# A nanobody against a flax SHSP domain protein

The target was an SHSP (small heat shock protein) domain-containing protein from Linum tenue, possibly represented by a single domain.

Target sequence: MVFFPNGTTEAEFANILNRNRGAIALSGAASMQRIGSGIGQMNIGESDGFYIFRVSLPGVSGSDDSFSCVVDPTGMVEMQGVSTTGEQVVEKPPQVFFMETRNLCPPGPFSIKFRLPGPVLPYQLRSSFVDGMFEGIVRRNS

Starting nanobody: QVQLQESGGGLVQAGGSLRLSCAASGNPFAFLEMGWYRQAPGKEREFVAAIYSGDIIDYADSVKGRFTISRDNAKNTVYLQMNSLKPEDTAVYYCASNFGKYWGQGTQVTVSS

Folding the sequences together gives this model.
């Protein structure tokens, strides 16, 4: 059963959320980026002999049971993990909260695939997963 | 829990063939890359073959043309077909996933002259 606030239509509820959204103020580095889910946005860089990639994965656990990243010899990167941030119902006993917005990534498994600019040596991938960011550095093959 | 179980090892004469199997179970995220490694007595473990998503395949030079890696996604099983076996192929063969994040217990392959 889906509930809306007393006497409120779905359209009216959306208008209430939009008014509250207009109260968001961003400054400094935060003003230089788009507002959105944040999962899967990435930067790719290169230097002599290497590629680096950094992928935003807020709310994704880096544990071995819930996240993996591999790179194949052609430079294709595949990431698989589980998002936990966009739940519509959050239980904090004795309270239960029903989310009024859907701006976070929906919970559940996800896959991200992208290609680096060229072929690589996959066994020389070095990686870290800190503060919601996955970083990979991999040696180029040629 | 991620588990890799090898089977199919044994004793074979030079020039013969064996097919190794690696049954994988657990979180499918652990199997984006699957590979075979081997370790001969007194030597370090060495790479043999790997299969990636999209069926991209890589082989060590020493086995190229003789060994074939393949995958059956319906059975979560990776195979290593080993043909034209030589005594220097004698080793314990290990299945591994995600560049050695997970390992099987190994299966002995012995090639007699």
């Amino acid at each position: 059963m889906v509930f809306f606030p007393n006497g409120t239509t779905e359209a009216e509820f959306a208008n209430i959320l939009n008014r509250n959204r207009g109260a968001i103020a961003l400054s400094g580095a935060a003003s230089m980026q788009r507002i959105g889910s944040g999962i899967g946005q990435m930067n790719i860089g290169e230097s002599d002999g290497f590629y680096i990639f950094r992928v935003s994965l807020p709310g994704v656990s880096g544990s071995d049971d819930s996240f993996s990243c591999v790179v194949d010899p052609t430079g294709m990167v595949e990431m698989q993990g589980v998002s936990t941030t966009g739940e519509q119902v959050v239980e904090k006993p004795p309270q239960v909260f029903f989310m009024e917005t859907r701006n976070l990534c929906p919970p559940g498994p996800f896959s991200i695939k992208f290609r680096l600019p060229g072929p690589v040596l996959p066994y020389q991938l070095r990686s870290s997963f800190v503060d919601g960011m996955f970083e990979g550095i991999v040696r180029r093959n040629s | 829990q991620v588990q890799l179980q090898e089977s199919g090892g044994g004793l074979v004469q030079a020039g013969g063939s064996l097919r190794l199997s690696c049954a994988a179970s657990g979180n499918p995220f652990a199997f984006l890359e699957m590979g075979w490694y081997r370790q001969a007595p007194g030597k370090e473990r060495e790479f043999v073959a790997a299969i990636y998503s999209g069926d991209i395949i890589d082989y060590a030079d020493s086995v190229k043309g003789r060994f074939t890696i393949s995958r059956d996604n319906a059975k979560n099983t990776v195979y290593l077909q080993m043909n034209s076996l030589k005594p220097e192929d004698t080793a314990v063969y290990y299945c591994a996933s995600n560049f050695g994040k997970y390992w099987g217990q190994g299966t002995q392959v012995t090639v007699s002259s």

The target site comprised an acidic loop (Gly62 to Phe67), a strand (Ser68 to Asp72), the loop residues Pro73 and Thr74, a second strand bearing Glu78 and Gln80, and a loop around Pro122 and Tyr123. Numbering is sequential along each chain and follows no antibody scheme. All structures and binding effects came from computation, not measurement.

## Trial 1: I56D

I56D seemed to diminish predicted affinity greatly. In the binder's CDR2, Ile56 had rested against the target's Asp72, Pro73 and Thr74; with aspartate, no reliable binding arrangement emerged. Replacing a hydrocarbon with a carboxylate beside Asp72 plausibly cost packing and added repulsion.

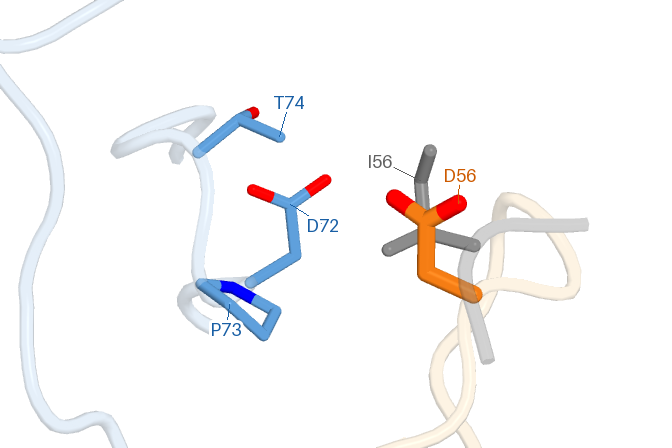
I56D, with the old side chain gray, the new one orange and target residues Asp72, Pro73 and Thr74 blue. Throughout, dashed lines are the polar contacts of just the one model drawn; the text goes by what most predictions agree on, which may be fewer bonds.

## Trial 2: N27D

The CDR1 mutation N27D weakened modelled binding. Binder Asn27 had hydrogen-bonded to the backbone of target Asp65, whereas the variant could not be placed with confidence. Aspartate lacks the amide's donor group, and its charge may have suited the acidic loop poorly.

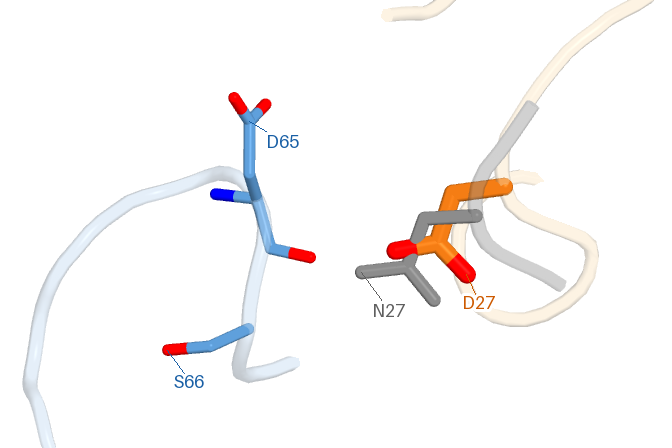
N27D beside target Asp65 and Ser66.

## Trial 3: E33L

With E33L, the binder was predicted to bind less avidly. Its Glu33, in CDR1, had only grazed target Val70 and Tyr123, and the variant's position was uncertain. Such faint contacts did not explain the loss.

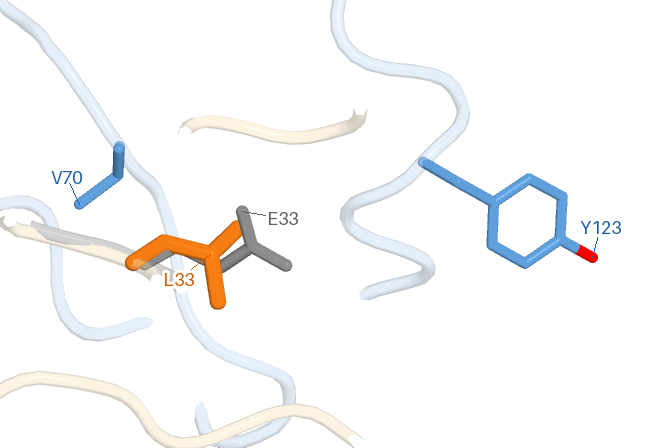
E33L near target Val70 and Tyr123.

## Trial 4: L32G

The L32G variant's predicted binding was judged far worse than that of the current lead, still the starting nanobody. Binder Leu32, in CDR1, had spanned target Ser68, Val70, Glu78 and Gln80. Glycine gave no dependable complex, probably because it removed that cover and loosened the loop.

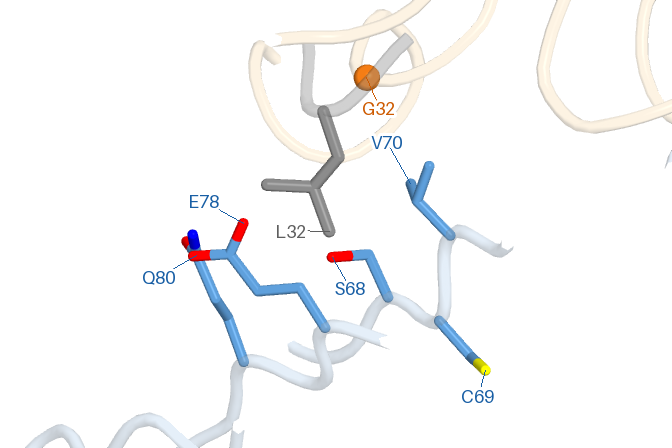
L32G opposite target Ser68, Val70, Glu78 and Gln80.

## Trial 5: Y52F and F99Q

For Y52F with F99Q, the computed outcome was positive for binding, and the pair became the current lead. In CDR2, binder Phe52 kept tyrosine's contacts with target Asp72 and Pro73 while exchanging Pro122 for Val71; binder Ile56 lost Pro73. In CDR3, binder Phe99 had lain against target Val70, Pro122 and Tyr123. Glutamine retained Val70 and hydrogen-bonded to the backbones of Val71 and Pro122. This trial alone could not apportion the credit.

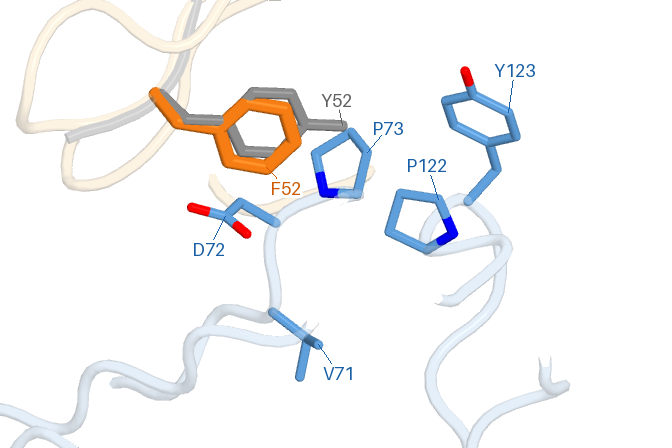
Y52F among target Val71, Asp72, Pro73, Pro122 and Tyr123.

## Trial 6: E33D

E33D amounted to a predicted setback. Both side chains touched target Val70, but contacts shifted elsewhere: binder Phe29, Leu32 and Ile56 lost target Val82, Ser68 and Asp72, respectively, although Phe52 and Ile56 gained others. The shorter side chain may have altered how the binder sat.

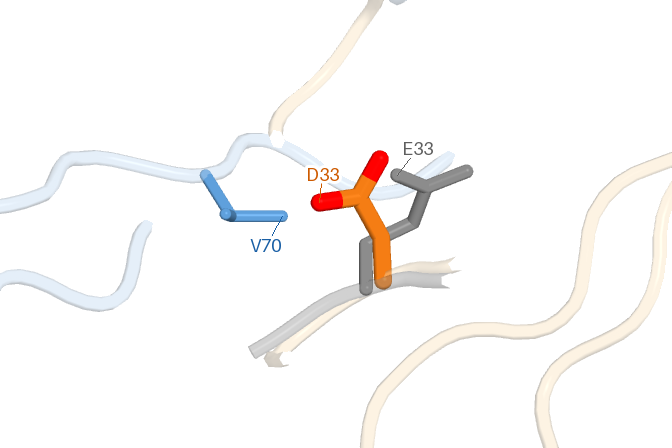
E33D beside target Val70.

## Trial 7: F52Y

F52Y seemed to leave predicted affinity intact. The restored tyrosine met target Asp72 and Pro73 but not Val71. Because this reversal made little difference, the earlier gain was attributable mainly to F99Q, perhaps through its backbone hydrogen bonds. The current lead kept Phe52.

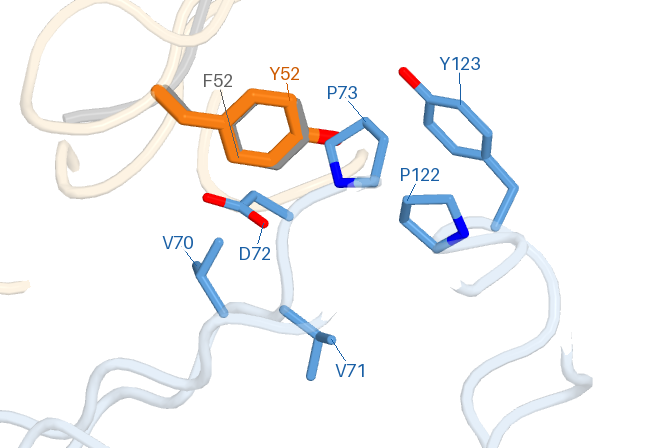
F52Y with target Val70 to Pro73, Pro122 and Tyr123.

## Trial 8: L32I

The conservative mutation L32I left modelled binding essentially unchanged and was not adopted. Like leucine, isoleucine covered target Ser68, Val70, Glu78 and Gln80, suggesting that this surface was indifferent to where the side chain branched.

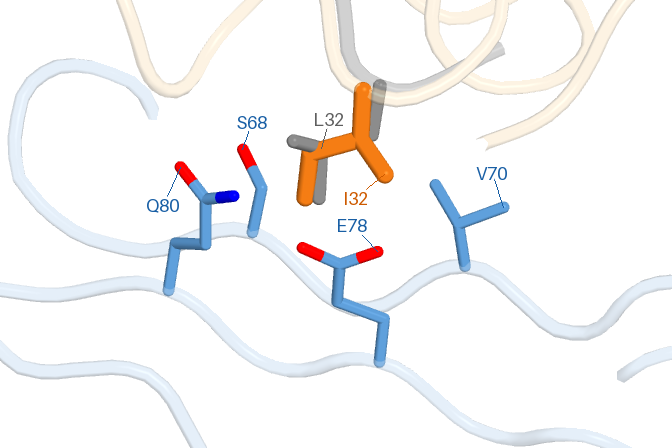
L32I facing target Ser68, Val70, Glu78 and Gln80.

## Trial 9: N98R

With N98R, the binder was expected to hold the target less avidly. In CDR3, Asn98 had hydrogen-bonded to target Ser68 and touched Val70; arginine merely leaned on Ser68. Binder Phe29 also lost its backbone bond to Ser68, and binder Asn27 switched from the backbone of target Asp65 to that of Asp64. The bulkier residue apparently disturbed neighbouring CDR1.

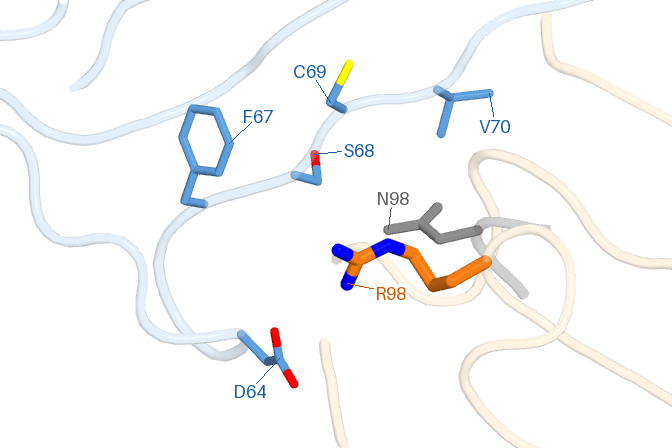
N98R near target Asp64 and Phe67 to Val70.

## Trial 10: Y102W

The Y102W variant was judged equivalent to the current lead in predicted binding and was set aside. Tryptophan at this CDR3 position preserved tyrosine's packing against target Asp64 but lost the hydrogen bond to its backbone, which therefore appeared dispensable.

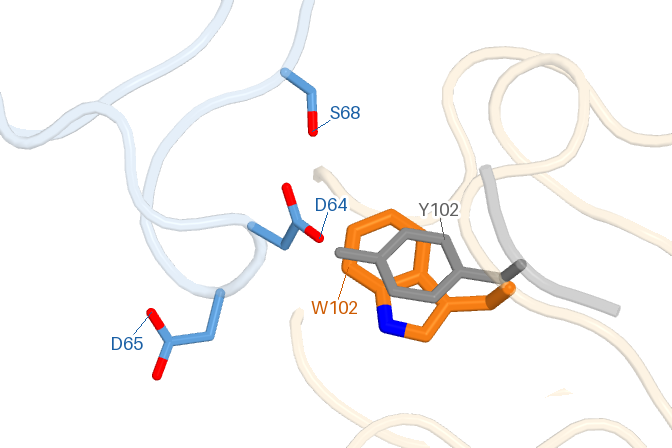
Y102W beside target Asp64, Asp65 and Ser68.

## Trial 11: N27R and F52T

Computed against the current lead, N27R with F52T was strongly negative for binding. Binder Asn27 had bonded to the backbone of target Asp65, and binder Phe52 had covered target Val71, Asp72 and Pro73. No trustworthy complex emerged, and either mutation, or both, could have been responsible.

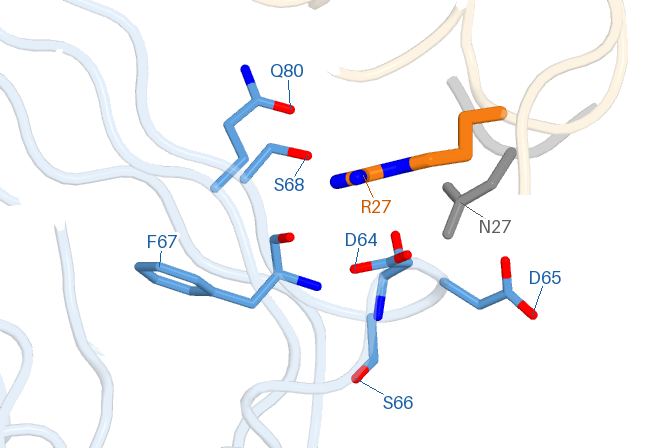
N27R, with the variant overlaid on the earlier design's pose, near target Asp64 to Ser68 and Gln80.

## Trial 12: E33M

E33M was, by prediction, a neutral change and was not retained. Methionine contacted target Val70 as glutamate had, with some contact shifts elsewhere. Since aspartate and, in the starting background, leucine had both fared worse, a long, flexible side chain seemed to matter more here than charge.

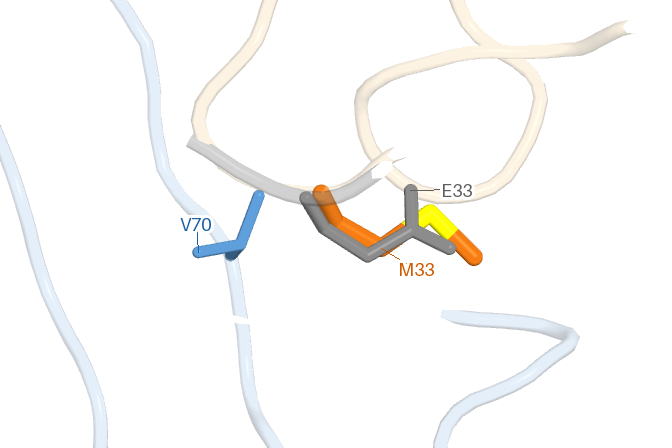
E33M next to target Val70.

## Trial 13: F52M

F52M appeared to diminish computed affinity sharply. The binder's ring had lain over target Val71, Asp72 and Pro73, and methionine yielded no convincing placement. Given that tyrosine was tolerated, this patch probably favored a flat aromatic face over hydrophobicity alone.

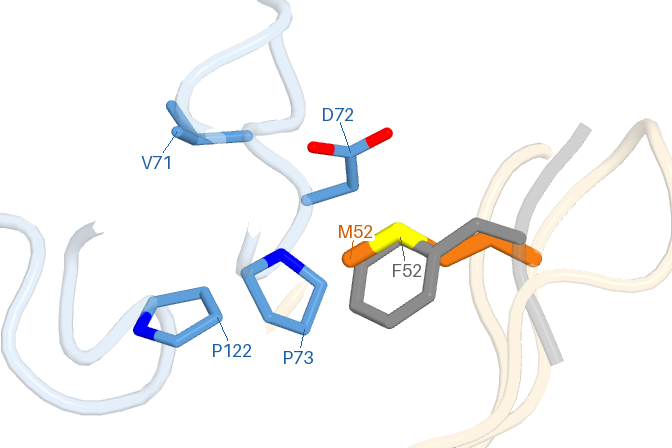
F52M with target Val71, Asp72, Pro73 and Pro122.

## Trial 14: L32K

The charge-adding mutation L32K strengthened predicted binding and entered the current lead. Lysine only brushed target Ser68, Val70, Glu78 and Gln80, where leucine had packed. Binder Asn27 gained packing against target Asp65, and binder Phe52 against Val70 and Pro122, while binder Phe29 lost target Gly81, Val82 and its backbone bond to Ser68. Attraction to Glu78 may have helped, with lysine keeping an aliphatic stem that glycine lacked, but the contacts did not establish this.

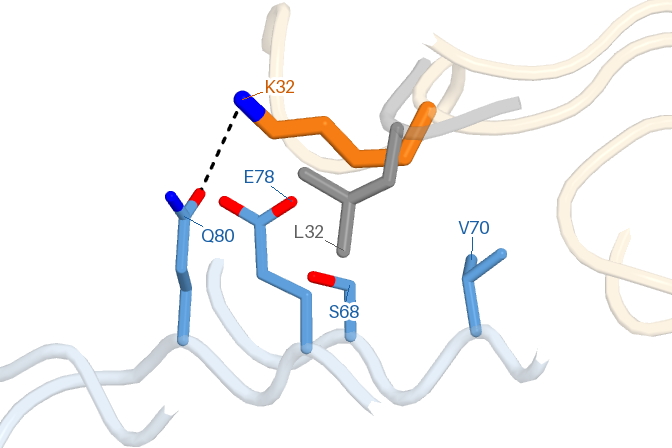
L32K opposite target Ser68, Val70, Glu78 and Gln80.

## Trial 15: F29S

With F29S, the binder was predicted to bind more avidly, and the mutation was kept. In CDR1, Phe29 had by then rested only on target Ser66 and Gln80. Serine instead hydrogen-bonded to the backbones of target Asp65 and Ser66, suggesting that a small polar group fitted this loop better than the ring.

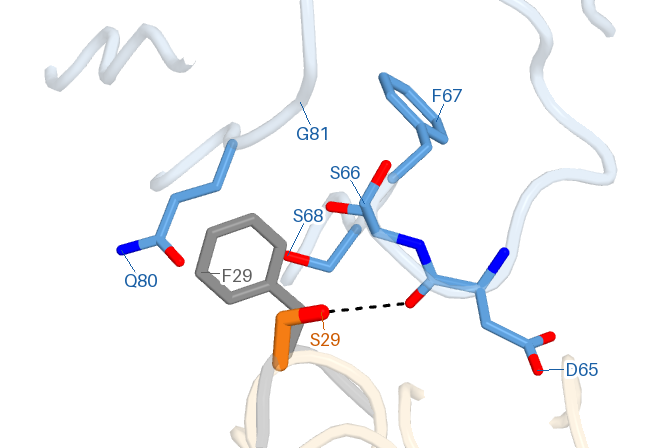
F29S beside target Asp65 to Ser68, Gln80 and Gly81.

## The resulting design

The best design combined F29S, L32K, Y52F and F99Q. Its predicted binding was far better than the starting nanobody's, and its interface was modelled with confidence.

Final sequence: QVQLQESGGGLVQAGGSLRLSCAASGNPSAFKEMGWYRQAPGKEREFVAAIFSGDIIDYADSVKGRFTISRDNAKNTVYLQMNSLKPEDTAVYYCASNQGKYWGQGTQVTVSS

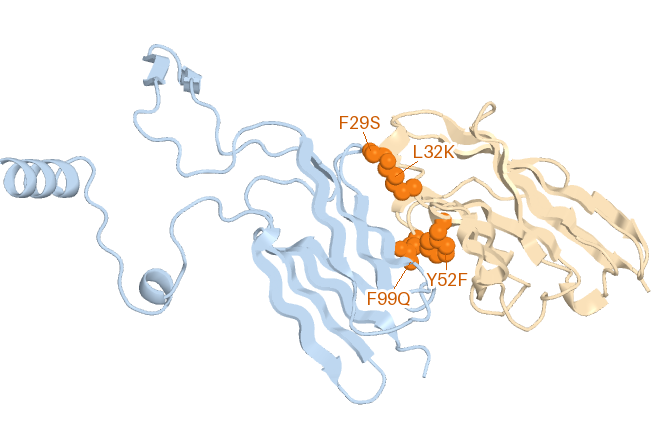
The final complex, with the target pale blue, the binder pale orange and the mutated side chains as orange spheres.

## What the target wants from a binder

The predictions favored hydrogen bonds to the target's backbone, combined with packing along its Val70 to Pro73 stretch. Binder Ser29 and Gln99 supplied such bonds. Packing called for an aromatic ring at binder position 52 and a long, flexible residue, glutamate or methionine, at 33. Position 32 needed a substantial side chain, preferably lysine, which hydrogen-bonded to target Gln80 in the final model. Binder Lys101, never varied, engaged the acidic loop alongside position 102, where tyrosine and tryptophan served equally.

The predictions disfavored aspartate at binder positions 27 and 56, both near target carboxylates, as well as glycine at 32, leucine or aspartate at 33, arginine at 98 and loss of the ring at 52.